Our target is methylated-DNA--protein-cysteine methyltransferase from Nitrospinota.

Target sequence: MLIPLERSGSPKKLIYTTFNTPFGKTGVAVTPYGICRVVLSIQNESKFVEALKTTYHSPKKQPRQLIDIEKEFHLYFSGKLKNFSFNPDLRQGTNFQRRVWKKLTFIPFGETRSYQWLAVAIYRPKACRAVGNANGKNPTPIIIPCHRVIQKNGGLGGFTGGTHLKKYLLELEKKSNATFPY

Starting minibinder: MSLEELVEAFKKEKDQDKKHKVFIKLDKEYTKEQGNLSDEEFAKVYALMVEGWKEYIKYKEEQQ

Modelled complex:
């Protein structure tokens, strides 16, 4: 989590962009503290903006300011980028949610972990259901790789937008690791 | 090693392969201590680890 900047001047507005990916149209929103929202497959731009307004005021579309984020998503989907250079802004999460999301950051590209592993890893071994819920409420999928957490038996579990998106991401990363290993 | 000792070892180590071995130890100890850390302390260690993680990934990619 980024430390908030001083409020010595006018704060920057929430800015966003949309662009095409293999999932259709993806929406990304940014505050001065980092990427605050990713929706992998938006129904339309209007719905994406409405969802942003529940937390943020006056979202402004700024595709040119966010072109480097868009470029990294394209590199990721082509299998040529394994780690994003942009940090998430996770300030809207609860303390428990942020601890879960921060732990996800360090699951390497092309690897997976179980929900039980994640619960143990944050010292809440009896909280596997709550950990799964927090994983699913990740505001910035891909940036925070919640898709890398699966069931111990190999089952996908859930994923916002549908498990077919999760399968796609896992297959992309598996292929990319074989071609472009760490 | 304590969390504080691992943080200092991580900052000092310049060899990326050795630094990553320290990172693994740091991640384990940091996770154990999370219930005893303030949100500010937790965020500071997280930021350090993210920076190191990005450096390590860039290092591994450059070795290709």

All the structures and binding effects here are model predictions, so experiments might show something different.

## Candidate 1: F23R

We begin with F23R, in the binder's second helix, where the phenylalanine rests against target F106. Relative to the running best, for now our starting design, this change makes a poorer predicted binder. The model cannot place it reliably on the target. Presumably a charged, flexible arginine is a poor substitute for one ring lying against another.

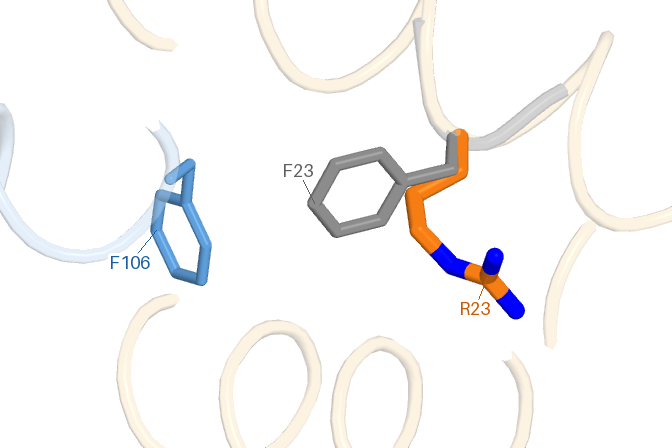
F23R is laid onto the earlier design's pose, with the old side chain in gray, the new one in orange and target F106 in blue. Each close-up shows one of several predicted models, with close polar atoms joined by dashes; the text goes by what most predictions agree on, which may be fewer bonds.

## Candidate 2: K60W

Over in the third helix, K60W replaces a lysine that only grazes target Y182. The binder bearing it is predicted to stick worse than the running best. No dependable binding arrangement emerges, and so faint an original contact does little to explain why.

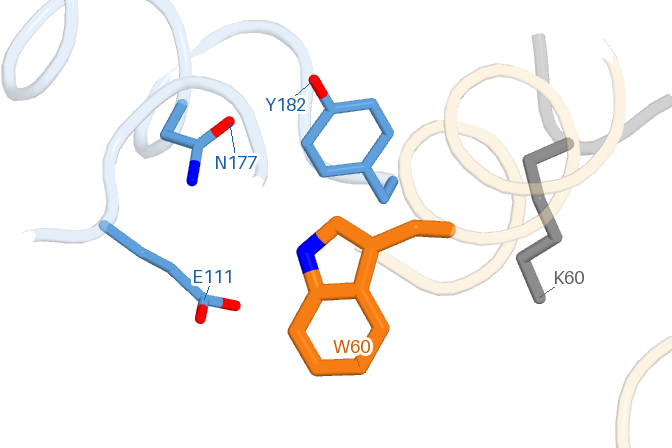
K60W is overlaid on the earlier pose, beside target E111, N177 and Y182.

## Candidate 3: D27L, D39N and I57R

Now take D27L, D39N and I57R together. Binder D27 and D39 form salt bridges with target K103 and R98, respectively, while binder I57 leans on target N83 and Y182. This candidate underperforms the running best in computed binding, and its placement is uncertain. Removing acids and adding a base plausibly suits this positively charged surface badly, but we cannot single out one change.

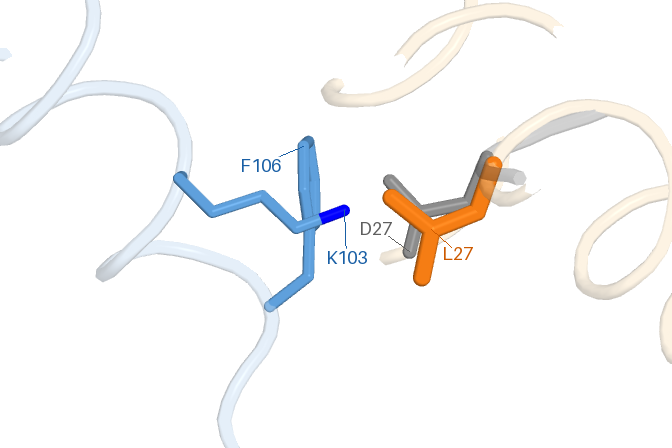
D27L is superimposed on the earlier pose, with target K103 and F106.

## Candidate 4: F23Y

F23Y adds a hydroxyl to the binder ring that meets target F106. Compared with the running best, it gives a weaker binder in the model, with no settled position on the target. Since arginine and tyrosine both fall short here, I infer that this spot prefers a wholly nonpolar side chain.

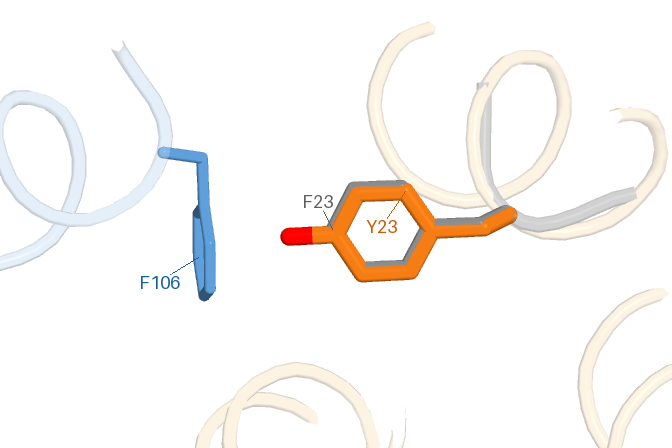
F23Y appears next to target F106, using the earlier design's pose.

## Candidate 5: W53T

With W53T, we change a third-helix tryptophan that lies against target F106 and P108. This binder is expected to hold the target less well than the running best, so the starting design stays. We have no trustworthy structure of the complex, but threonine is probably too small to cover that nonpolar patch.

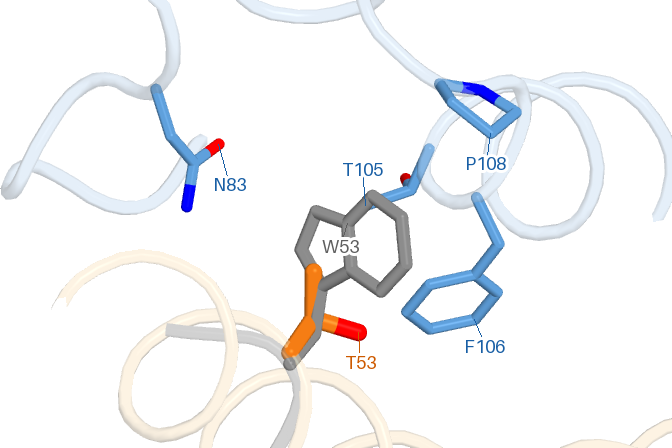
W53T is laid onto the earlier pose, among target N83, T105, F106 and P108.

## Candidate 6: F42E

Next is F42E, early in the third helix, where the phenylalanine presses against target K102. The binder carrying it far outperforms the running best in predicted binding. The glutamate forms salt bridges with target R98 and K102, and the likely lesson is that these basic side chains are better served by an opposite charge than by a greasy ring. We carry F42E forward.

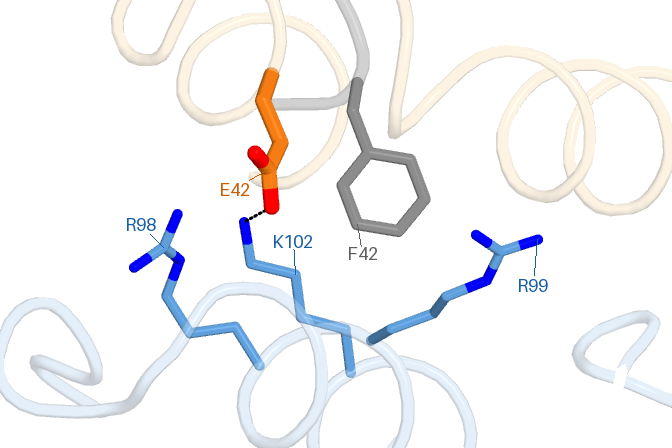
F42E is shown with target R98, R99 and K102.

## Candidate 7: V50E

What about glutamate two turns along? V50E replaces a valine in contact with target F106. Relative to the running best, it makes a far poorer predicted binder, one the model cannot dock with any certainty. I suspect the charge gives up its surrounding water beside the target's ring and finds no partner in return. The valine stays.

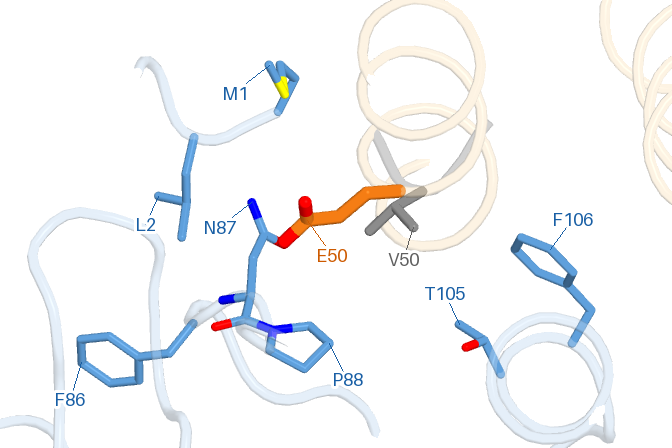
V50E is overlaid on the earlier pose, with target residues including P88, T105 and F106.

## Candidate 8: I57L

I57L moves the branch point of a third-helix side chain that just brushes target N83. The binder bearing it sticks better than the running best, according to the prediction. Leucine sits more fully against target N83, which suggests a matter of shape, as size and polarity hardly differ. We keep I57L.

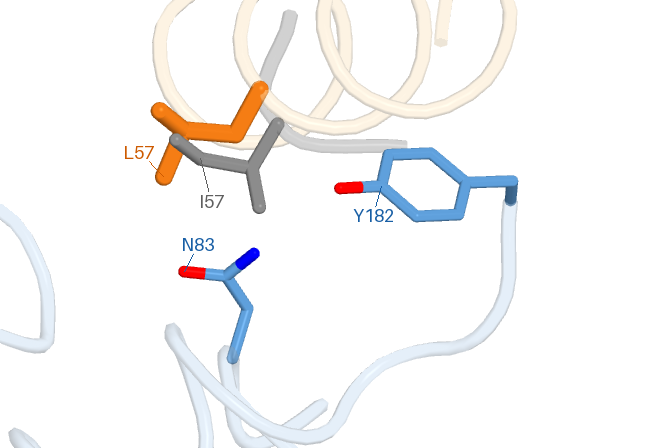
I57L is shown beside target N83 and Y182.

## Candidate 9: K28L, K44I and L48I

Here K28L, K44I and L48I come as a set. Binder K28, in the second helix, skims target Y123, while binder K44 and L48, in the third, have no lasting contact. The combination underperforms the running best in modelled binding, and we leave it behind. Binder L28 still only skims target Y123, I44 grazes target P4, and I48 remains unengaged. These contacts don't explain the decline.

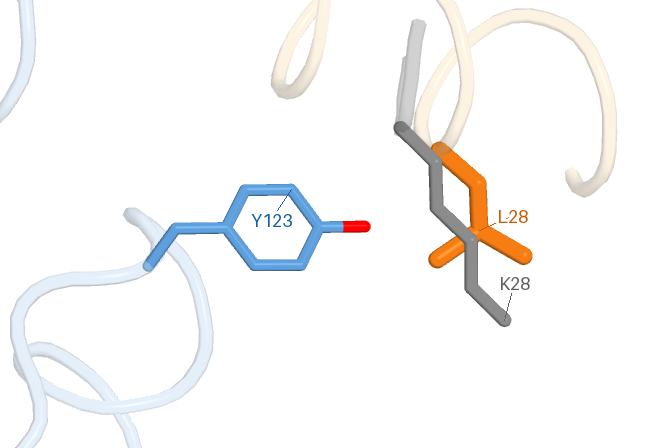
K28L is shown with target Y123.

## Candidate 10: K54R

Consider K54R in the third helix. The lysine hydrogen-bonds to target N87 and to the backbone of target F84 and S85. Relative to the running best, the change makes a roughly equivalent predicted binder. Arginine bonds to the target backbone at F84, S85 and F86 and rests on S85, but lets go of N87; elsewhere, binder A43 meets target L5. It looks like an even trade, and the running best is unchanged.

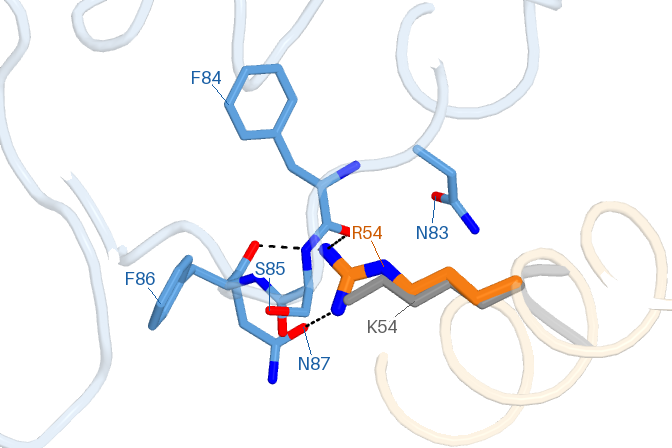
K54R is shown along the target stretch from N83 to N87.

## Candidate 11: E61R

Near the binder's C-terminus, E61R reverses the charge of a glutamate in glancing contact with target K82 and N83. This binder is predicted to stick worse than the running best. The arginine settles against target Y182, while binder L57 loses its contact with target N83. A positive charge may be unwelcome so near target K82.

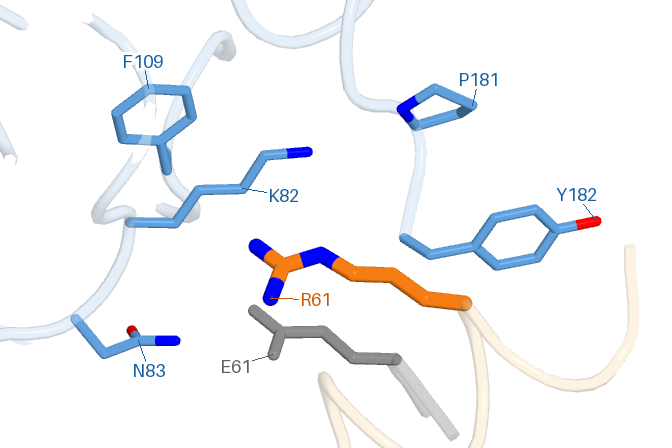
E61R is shown with target K82, N83, F109, P181 and Y182.

## Candidate 12: E61K

E61K puts lysine in place of that same glutamate beside target K82 and N83. The candidate falls behind the running best in computed binding. The lysine lies against target Y182 and hydrogen-bonds to its backbone, and binder Q64 also reaches that tyrosine. So added contacts need not mean improvement. Both charge reversals fit the idea of repulsion from target K82, and we retain the glutamate.

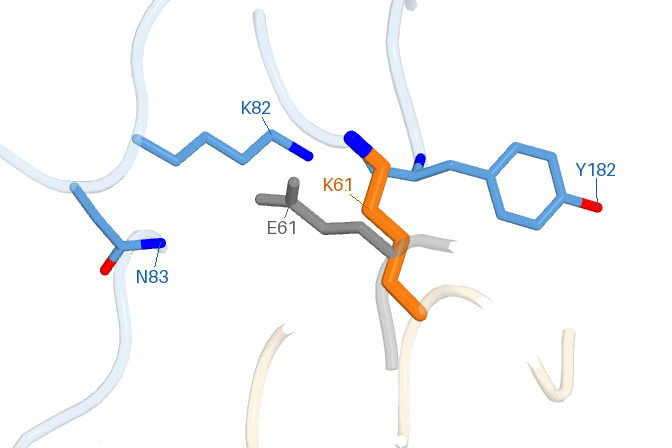
E61K is shown near target K82, N83 and Y182.

## Candidate 13: G35D

At the end of the second helix, G35D replaces a glycine with no consistent target contact. Compared with the running best, it makes a better predicted binder. The aspartate forms salt bridges with target R99 and R124. Binder D39 and E42 lose their bridges to target R98, though E42 now nestles against target K102. The new charge pairing apparently outweighs those losses, and G35D comes with us.

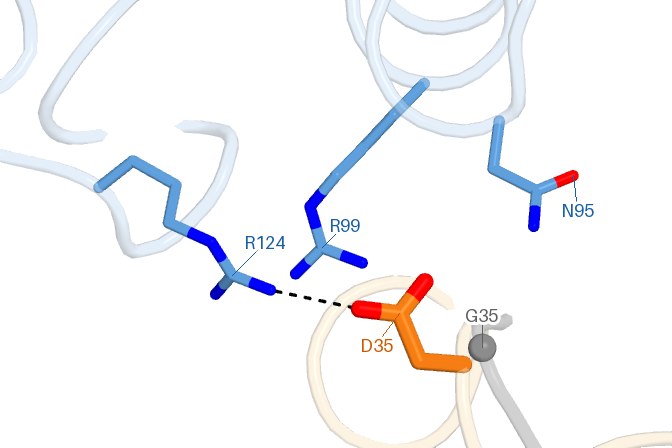
G35D is shown with target N95, R99 and R124.

## Candidate 14: K32L, D39F and K54R

Now we combine K32L, D39F and K54R. In the running best, binder K32 lies against target Y123, binder D39 has no stable partner, and binder K54 hydrogen-bonds to target N87 and the backbone of target F84. The binder bearing these changes is expected to stick better than the running best, and we keep all three.

Binder L32 holds on to target Y123, F39 lies against target R91 and R98, and R54 touches target N83 while keeping the backbone bond to F84. The whole binder also shifts: its K28 meets target Y123, and its Y30 touches and hydrogen-bonds to target K102. In exchange, binder T31 and L57 give up packing against target K103 and N83, respectively, and binder W53 loses a hydrogen bond to the backbone of target T105.

Leucine suits an aromatic neighbour, and a phenyl ring can lie along arginine side chains, so either might help. K54R alone made little difference on an earlier background, but we cannot divide the credit here.

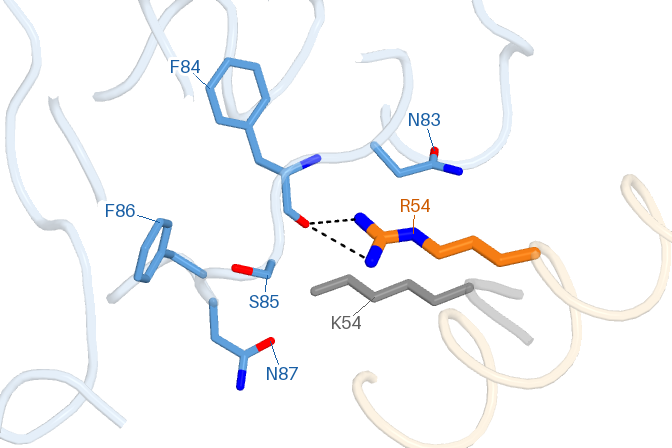
K54R is shown with target N83, F84, S85, F86 and N87.

## Candidate 15: D35E

D35E lengthens the binder aspartate that now touches target N95 and pairs with target R99. The candidate roughly matches the running best in predicted binding. Glutamate stays against target N95 but drops the salt bridge, and binder T31 loses its backbone hydrogen bond to target R99. Perhaps a nearby negative charge is enough without exact pairing. We stay with aspartate.

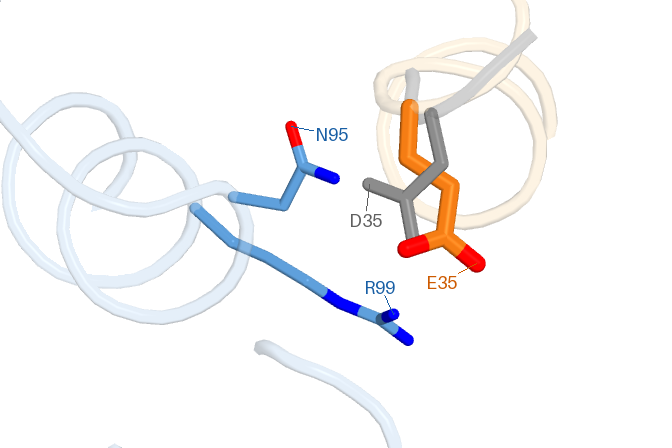
D35E is shown beside target N95 and R99.

## Candidate 16: Y46F

Y46F removes the hydroxyl from a third-helix tyrosine that sits among target P88, K102, T105 and F106 and hydrogen-bonds to T105. Relative to the running best, the change makes an about equally good binder in the model, and it is not adopted. Phenylalanine still meets target K102, T105 and F106, without the hydrogen bond or the P88 contact. The ring seems to do most of the work.

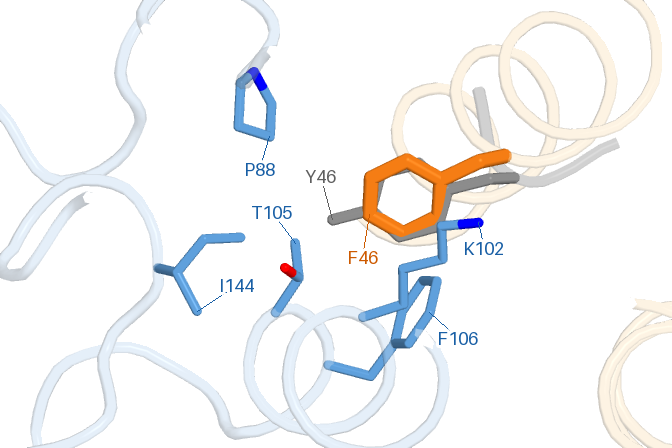
Y46F is shown among target P88, K102, T105, F106 and I144.

## What this target wants

The best design overall is candidate 14, carrying K32L, G35D, D39F, F42E, K54R and I57L. It is predicted to bind far better than the start, with a confidently modelled interface.

Its sequence: MSLEELVEAFKKEKDQDKKHKVFIKLDKEYTLEQDNLSFEEEAKVYALMVEGWREYLKYKEEQQ

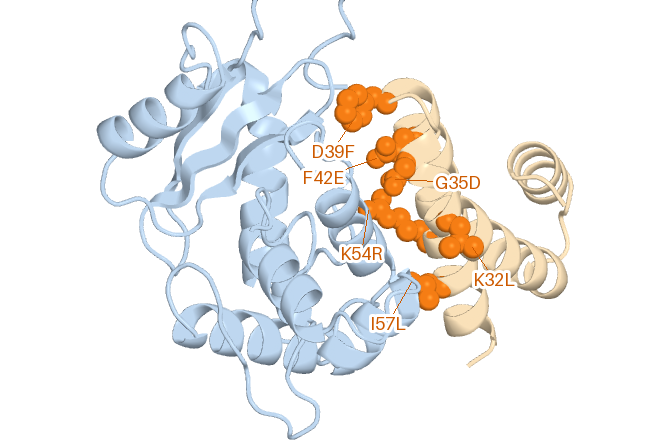
The whole final complex has the target in pale blue, the binder in pale orange and the side chains that differ from the start as orange spheres.

So what do the predictions favor? First, a nonpolar cluster around target F106, built from binder F23, Y46, M49, V50 and W53, with W53 and L57 covering target P108. They favor phenylalanine at binder position 23, a large ring at 53 and leucine over isoleucine at 57, while either tyrosine or phenylalanine serves at 46.

Second, they favor acids facing the target's basic helix. Binder E42 pairs with target R98 and K102, binder D35 with target R99, and binder D27 with target K103. The acid at 42 brings the largest predicted gain, and either acid will do at 35.

Around these, binder L32 meets target Y123, F39 meets target R91 and R98, and R54 bonds to the target backbone at F84, a trio favored as a group.

Finally, the predictions argue against putting charged or more polar side chains at binder positions 23, 50 and 53, tryptophan at 60, or a positive charge at 61. They reward negative charge where the target offers a lysine or arginine in return, and nonpolar surface against its F106.